The target is the helix-turn-helix domain-containing protein from Methylobacter sp. BBA5.1, and the binder is a 70-residue minibinder.

Target sequence: MSDIAPTSVAFPVNGTEKLAAKKYIVRLSKEERNDLEGLVRRGKAVAYKRLHAEILLKADVSPLGGQWTDRQISEAFGISTRTVERVRQRLVEKGLEAALERAKQQ

Starting binder sequence: QSPAERDERLIQRIGREFEEFARENNGDPYKMRAFAKRQYKKYAGSKFGQFLVDVHLEQIEQEIRELEAQ

Computed backbone of the complex, before any changes:
Amino acid sequence: MSDIAPTSVAFPVNGTEKLAAKKYIVRLSKEERNDLEGLVRRGKAVAYKRLHAEILLKADVSPLGGQWTDRQISEAFGISTRTVERVRQRLVEKGLEAALERAKQQ
Amino acid sequence: QSPAERDERLIQRIGREFEEFARENNGDPYKMRAFAKRQYKKYAGSKFGQFLVDVHLEQIEQEIRELEAQ
């Protein structure tokens, strides 16, 4: 009887032995998801907030979330994966309001 | 500059273009819609630019629908 699913396959990449773990996992509460969906549905948010909300909804690993990879999100919006990662990082480290804010200007 | 900084600059640039046009035209939503369609063509080589322009255009079209429904 085997109820252990092998999840790893030896995947030779330059210097990498196993699948890399993703940093900054977005798992939205019901309240957070409702807030973001409302923001998108109403269509009145400024462009960067709309973008950040859509990123979080797609990245959300919860059952109702999009469960998209950073690459999929990057390709869908035409943004860098670094932008996607920064939005996810802000959610995890500073919460939803911070994640919806625009990055500081340079 | 990093790719993320480039994304942020495009957000700011496009937002400023719409803000400036709105100020010059007193926020007239019909003029704003025509401007947004021109900006869509201007950004034809940039999927992200077109996404940002589309967000602005959606808001303008909603404003027009609300005005016309009065």

All structures and binding outcomes here are computed from predicted interfaces; none has been measured.

## Step 1: K47H

The first change, K47H, swaps a lysine for a histidine on the binder's third helix. It is predicted to be harmful, falling far behind the starting design, which stays the current lead. In that lead, the Lys47 side chain hydrogen-bonds to the backbone of the target's Glu75 and lies against Phe77 and Gly78, where a target helix ends and a loop begins. With His47, the model finds no dependable way to dock the binder. A likely reason is that histidine is shorter and usually uncharged, so it cannot easily replace lysine's long reach.

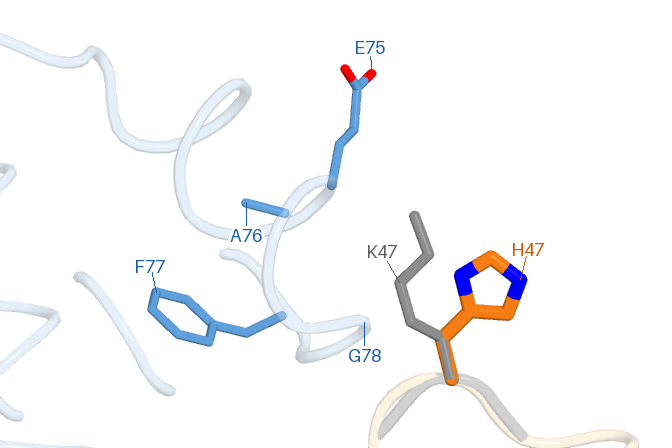
K47H, with the old side chain in gray, the new one in orange and target residues Glu75, Ala76, Phe77 and Gly78 in blue; the variant is laid onto the earlier design's pose. The close-ups each come from a single predicted structure, whose polar contacts are dashed; a bond that most other predictions lack is treated as absent in the text.

## Step 2: A4S

This change, A4S, puts a serine in place of an alanine near the start of the binder's first helix. Predicted affinity is much lower, and the current lead is unchanged. Ala4 rests against Arg82 and Arg86, two arginines on one target helix. Once serine is there, the predicted complex loses its reliable placement. The two side chains are close in size, so the added polarity is the plainer suspect: a hydroxyl may suit this packed spot less well than a bare methyl group.

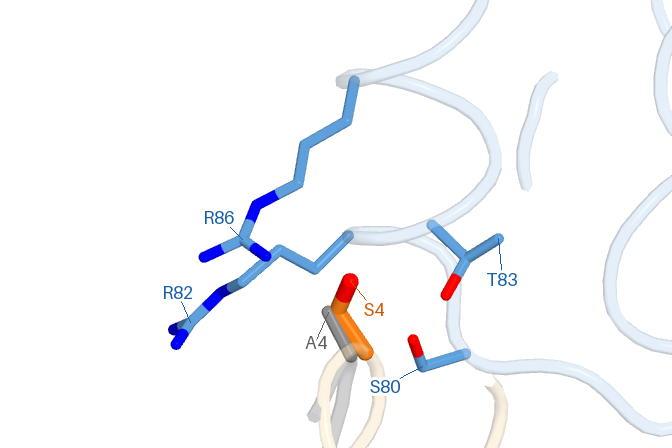
A4S beside target residues Ser80, Arg82, Thr83 and Arg86, with the variant laid onto the earlier design's pose.

## Step 3: P3N

One position earlier, P3N replaces a proline with an asparagine. The change is predicted to be harmless: it ranks about level with the current lead, which is kept. Pro3 only grazes the target's Ser80, and Asn3 does the same. With so little contact before or after, the side chain here probably has little influence on binding, even though the swap turns a nonpolar residue into a polar one.

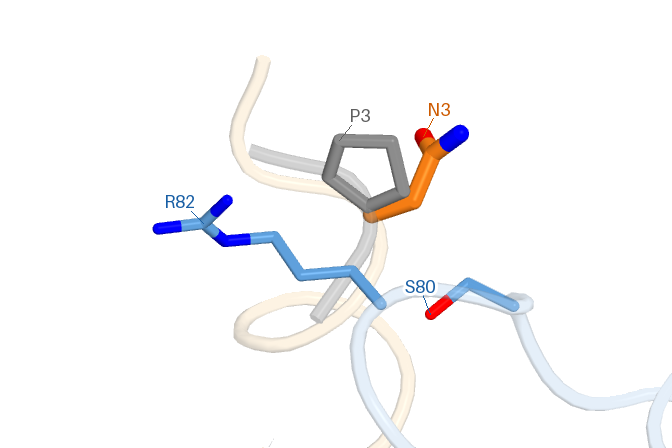
P3N, with target residues Ser80 and Arg82 drawn.

## Step 4: E61L

Far along the third helix, E61L trades a charged glutamate for a greasy leucine. It is predicted to bind far worse, so the current lead stays in place. Glu61 has no lasting contact with the target in the lead, and the variant has no trustworthy pose from which to read new ones. The interface therefore does not explain this result. It is a useful reminder that a residue can matter to a prediction without touching the partner.

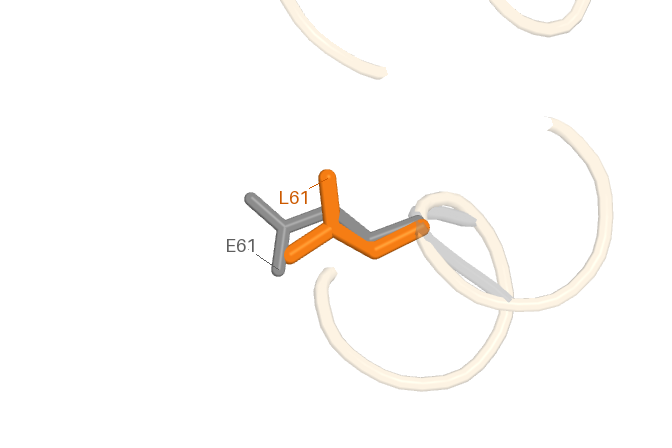
E61L, with the variant laid onto the earlier design's pose; no target residue is close enough to be drawn.

## Step 5: F51L

F51L removes an aromatic ring from the middle of the third helix and leaves a smaller, branched side chain. It is predicted to be damaging, by a large margin, and the current lead does not change. Phe51 packs against the target's Leu51 and Phe77, a greasy patch shared by two target helices. Leu51 on the binder is still greasy, yet the model no longer settles on a pose. The inference is that hydrophobicity alone is not enough here, and that the ring's bulk and flat shape matter too.

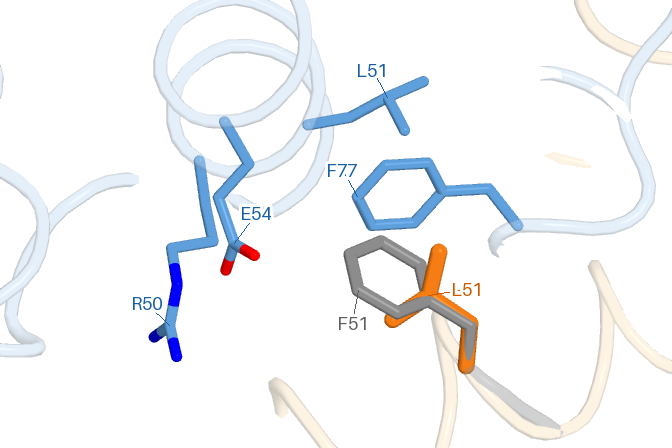
F51L near target residues Arg50, Leu51, Glu54 and Phe77, with the variant laid onto the earlier design's pose.

## Step 6: F51M

At the same position, F51M tries a long, flexible, unbranched side chain. Predicted affinity is again far lower, and the current lead stands. The contacts at stake are the same ones, with the target's Leu51 and Phe77, and the variant is again left without a convincing pose. Methionine is greasy and fairly large, but it has no ring. That fits the idea that this patch favors an aromatic side chain.

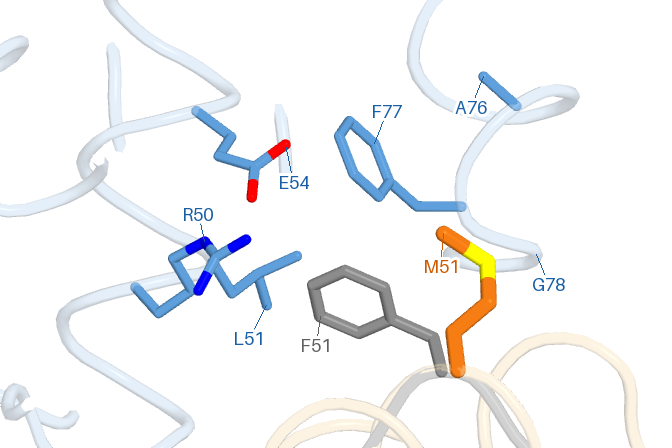
F51M near target residues Arg50, Leu51, Glu54, Ala76, Phe77 and Gly78, with the variant laid onto the earlier design's pose.

## Step 7: S2N

In the loop before the first helix, S2N exchanges a serine for a larger polar residue, asparagine. The change is predicted to be advantageous, and the design carrying it becomes the current lead. Ser2 makes only a glancing contact with the target's Arg86; Asn2 lightly touches both Arg82 and Arg86. Elsewhere, the binder's Glu8 now packs on the target's Arg102. Asparagine's extra reach may help, but the contacts at position 2 remain slight, so they account for the gain only in part.

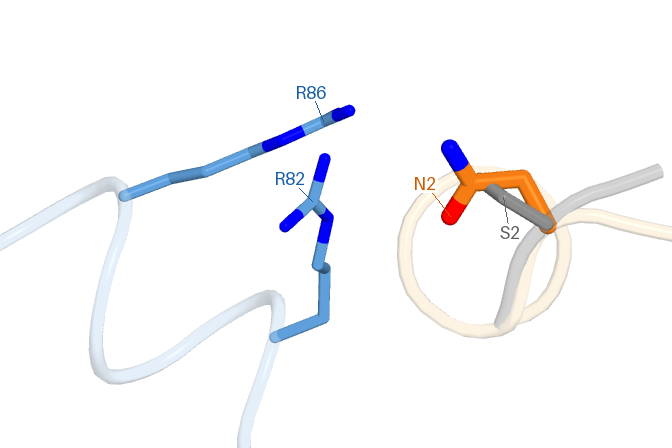
S2N beside target residues Arg82 and Arg86.

## Step 8: D7M

D7M replaces an aspartate on the first helix with methionine, which is longer and uncharged. It is predicted to be harmful, and strongly so; the S2N design remains the current lead. Asp7 is a busy residue. It packs on Ile79 and hydrogen-bonds to the side chains of Ser80 and Thr83 as well as to the backbone of Ser80. Methionine could offer grease to Ile79 but cannot make those polar bonds, which may be why no steady pose emerges.

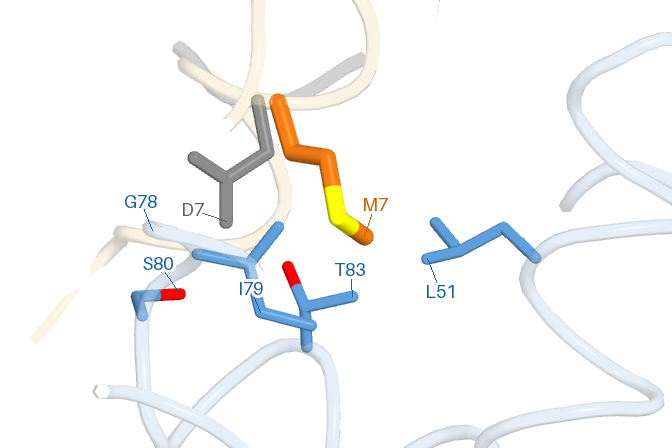
D7M near target residues Leu51, Gly78, Ile79, Ser80 and Thr83, with the variant laid onto the earlier design's pose.

## Step 9: F48L

On the third helix, F48L turns a phenylalanine into the smaller leucine. This variant is predicted to bind better than the current lead and takes its place, so S2N and F48L now travel together. Phe48 packs on the target's Leu51, Gly78 and Ile79. Leu48 keeps Leu51 and Ile79 but gives up Gly78, while the backbone-to-backbone hydrogen bond with Phe77 survives. Around it, the binder's Leu52 gains packing on Ala47, and its Ile11 loses packing on Tyr48. Perhaps the smaller side chain lets the helix sit more comfortably, though the contacts show a trade rather than a clear gain.

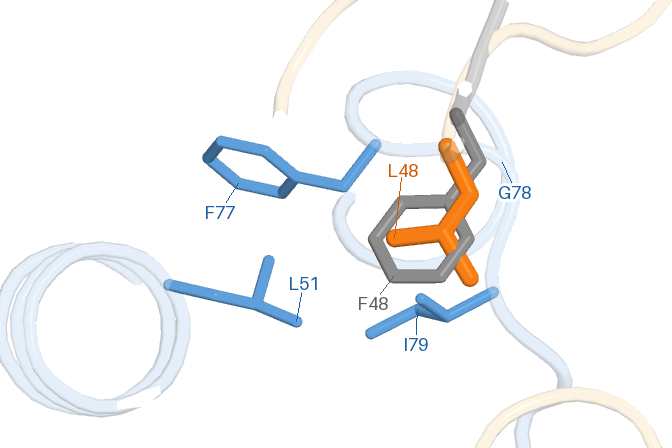
F48L, with target residues Leu51, Phe77, Gly78 and Ile79 drawn.

## Step 10: D7H

D7H puts a histidine where the first helix has its aspartate. Predicted affinity is far lower, and the current lead is retained. In the lead, Asp7 still holds Ser80 and Thr83 by hydrogen bonds and packs on Ile79. In the variant, the binder docks differently and His7 hydrogen-bonds to the target's Glu54 instead. Losing the negative charge probably weakens the hold on the original polar site, and the one new bond does not make up for it.

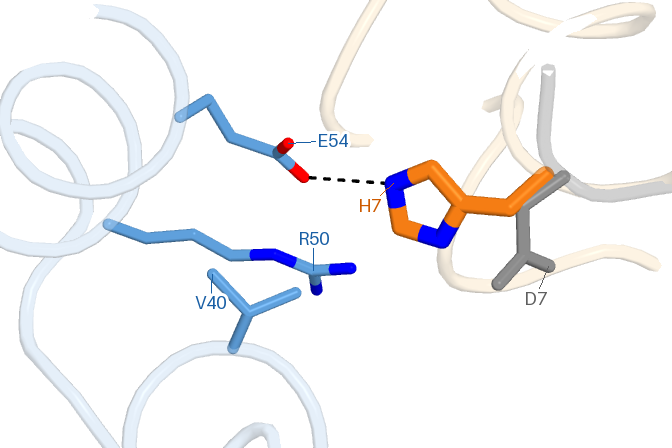
D7H, with target residues Val40, Arg50 and Glu54 drawn and the old binder laid onto the new pose.

## Step 11: A4V

A4V enlarges the small alanine near the start of the first helix while keeping it nonpolar. The change is predicted to be tolerated: it scores about even with the current lead, which is not replaced. Val4 packs on the target's Arg82 and Arg86 just as Ala4 does, and the binder's Leu48 picks up contact with Gly78. The spot seems to have room for a little more bulk, provided the side chain stays nonpolar.

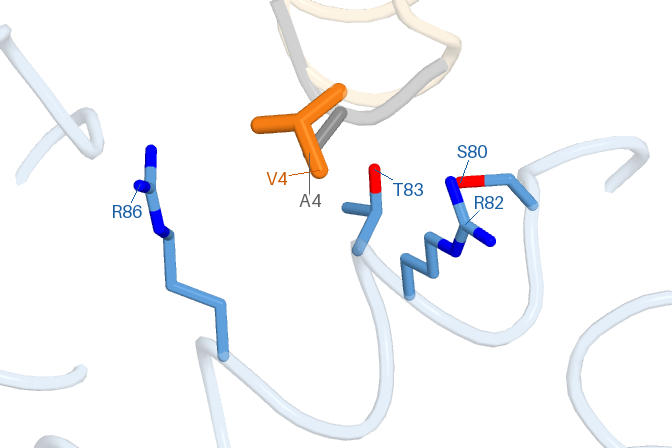
A4V beside target residues Ser80, Arg82, Thr83 and Arg86.

## Step 12: E58P

E58P places a proline in the third helix where a glutamate had been. It is predicted to be highly damaging, and the current lead is kept. Glu58 forms a salt bridge with the target's Arg50; Pro58 has no lasting contact at all. The lost charge pairing is a plausible cause. Proline also fits poorly inside helices, however, so this change cannot say how much the salt bridge is worth by itself.

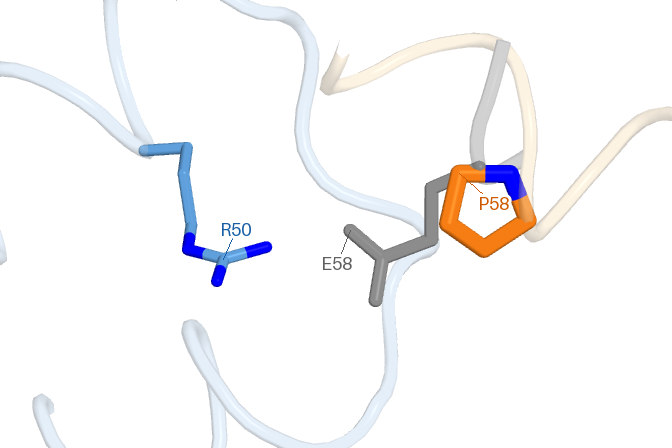
E58P, with target residue Arg50 drawn.

## Step 13: Q59D

Next door, Q59D exchanges a neutral glutamine for a shorter, negatively charged aspartate. The variant is predicted to bind much worse than the current lead, which holds its place. The Gln59 side chain hydrogen-bonds to the backbone of Gly43 and Ala45, in a target loop, and also packs on Gly43. With Asp59, the docking is no longer dependable. The altered length, the charge, or both may spoil the fit to the loop.

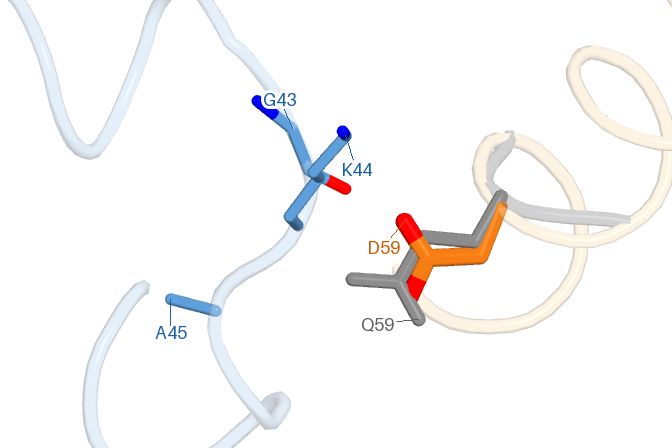
Q59D beside target residues Gly43, Lys44 and Ala45, with the variant laid onto the earlier design's pose.

## Step 14: F51Y

F51Y keeps the aromatic ring at position 51 and adds a hydroxyl group. It is predicted to be harmless, neither clearly better nor clearly worse, so the current lead keeps Phe51. Both side chains pack on the target's Leu51 and Phe77. Tyr51 drops the contact with Arg50, but packs on and hydrogen-bonds to Glu54, and the binder's Ile11 regains Tyr48. The shared ring probably preserves the main packing, while the new hydrogen bond brings no visible advantage.

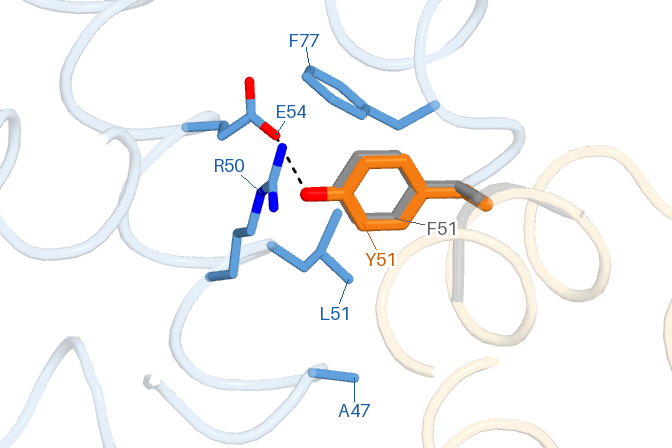
F51Y near target residues Ala47, Arg50, Leu51, Glu54 and Phe77.

## Step 15: Q59E

Q59E keeps glutamine's length but gives it a negative charge. Predicted affinity is far lower, and the current lead is unchanged. The binder moves to a different pose, in which Glu59 forms salt bridges with the target's Arg86 and Arg90, packs on Thr83, and hydrogen-bonds to Arg86 through its own backbone. The bonds to the Gly43 and Ala45 loop are gone. The charge may draw this residue toward the arginines, at the expense of the original docking.

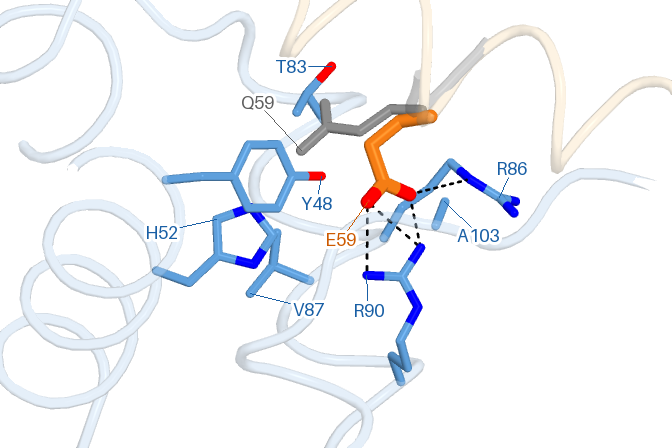
Q59E, with target residues Tyr48, His52, Thr83, Arg86, Val87, Arg90 and Ala103 drawn and the old binder laid onto the new pose.

## Step 16: D7E

D7E keeps the negative charge on the first helix but lengthens the side chain. It is predicted to be harmful, again by a wide margin, and the current lead remains. Glu7 still packs on Ile79 and still hydrogen-bonds to Thr83 and the backbone of Ser80, but the bond to Ser80's side chain is lost. Ala4 also loses Arg86, while Ile11 gains Tyr48. The extra length may strain a snug site, although these modest shifts do not fully explain so large a drop.

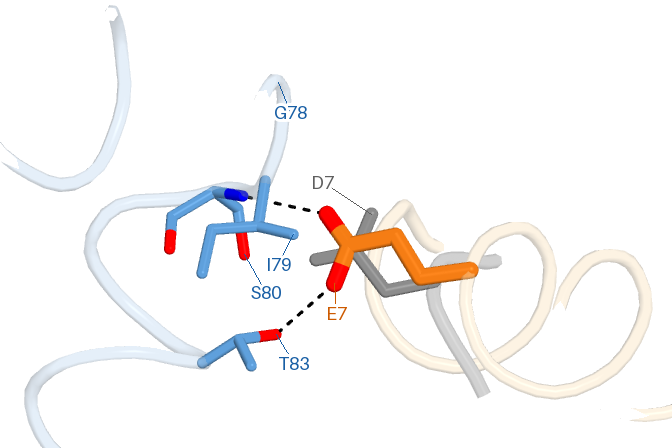
D7E near target residues Gly78, Ile79, Ser80 and Thr83.

## Step 17: D7V

D7V fills the same position with valine, which is close to aspartate in size but has no charge or polar group. It is predicted to bind far worse, and the current lead stays. Valine could still pack on Ile79, but it cannot supply the side-chain hydrogen bonds to Ser80 and Thr83, and the model loses confidence in the pose. Because size barely changes, the missing polarity is the likely cause.

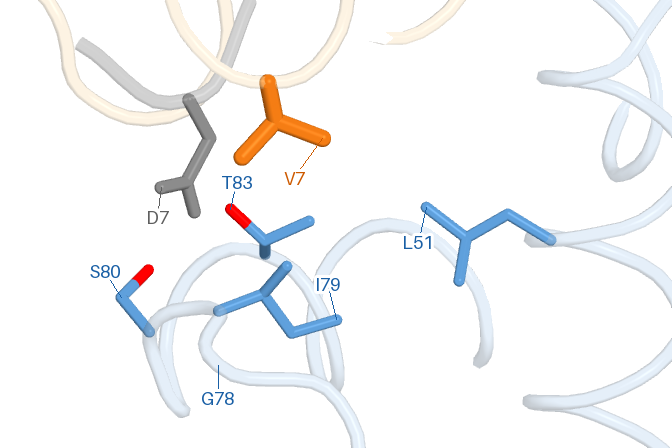
D7V near target residues Leu51, Gly78, Ile79, Ser80 and Thr83.

## Step 18: E8A

E8A cuts a first-helix glutamate back to alanine. The change is predicted to be very damaging, and the current lead is not displaced. Glu8 packs on the target's Ala103, in a loop near the end of the chain. Ala8 is much shorter and probably cannot reach it, and no reliable pose is found. Still, one packing contact seems too little to account for the whole effect.

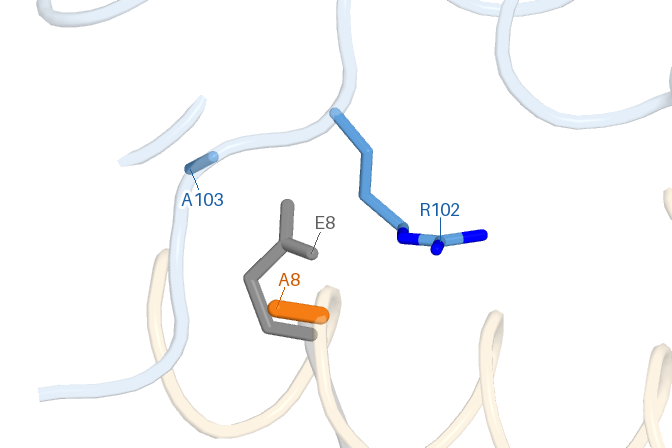
E8A beside target residues Arg102 and Ala103, with the variant laid onto the earlier design's pose.

## What this target wants from a binder

The best design overall is the starting sequence with S2N + F48L, and it is predicted to bind far better than the start.

Final binder sequence: QNPAERDERLIQRIGREFEEFARENNGDPYKMRAFAKRQYKKYAGSKLGQFLVDVHLEQIEQEIRELEAQ

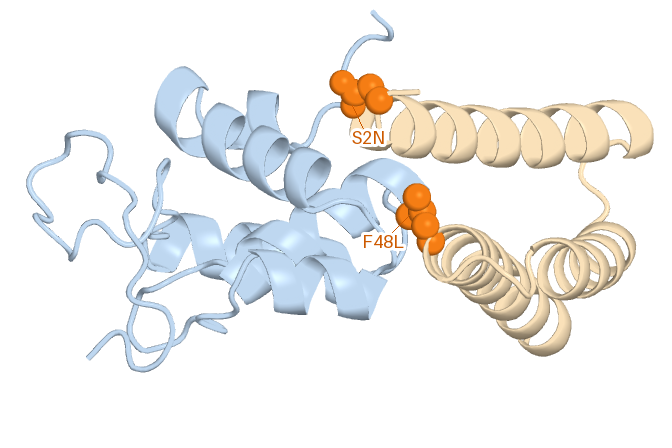
The whole final complex, with the target in pale blue, the binder in pale orange and the side chains that differ from the start shown as orange spheres.

The predictions favor a binder that uses two helices, each with its own job. On the first, position 7 wants aspartate: longer, uncharged and nonpolar replacements all fare far worse against Ile79, Ser80 and Thr83. Position 4 wants a small nonpolar side chain beside Arg82 and Arg86; alanine and valine are about equal, while serine is not accepted. Glutamate is favored at position 8, though only alanine was tried against it. Just before this helix, asparagine at position 2 helps, while position 3 appears forgiving.

On the third helix, position 51 wants an aromatic ring over Leu51 and Phe77, either phenylalanine or tyrosine, rather than leucine or methionine. Position 48 shows the opposite taste, with leucine preferred to phenylalanine. Position 59 wants the neutral glutamine facing the Gly43 to Ala45 loop; both acids are predicted to be harmful there. Lysine at 47 and glutamate at 58 look valuable, but each rests on a single replacement, and proline's effect on the helix clouds the second. Leu52 and Val55 add greasy packing on Ala47, but neither was varied.

What to avoid, then, is adding charge at position 59, removing it at position 7, or treating all greasy residues as interchangeable. Leucine at position 61 is also best avoided, for reasons the contacts do not reveal.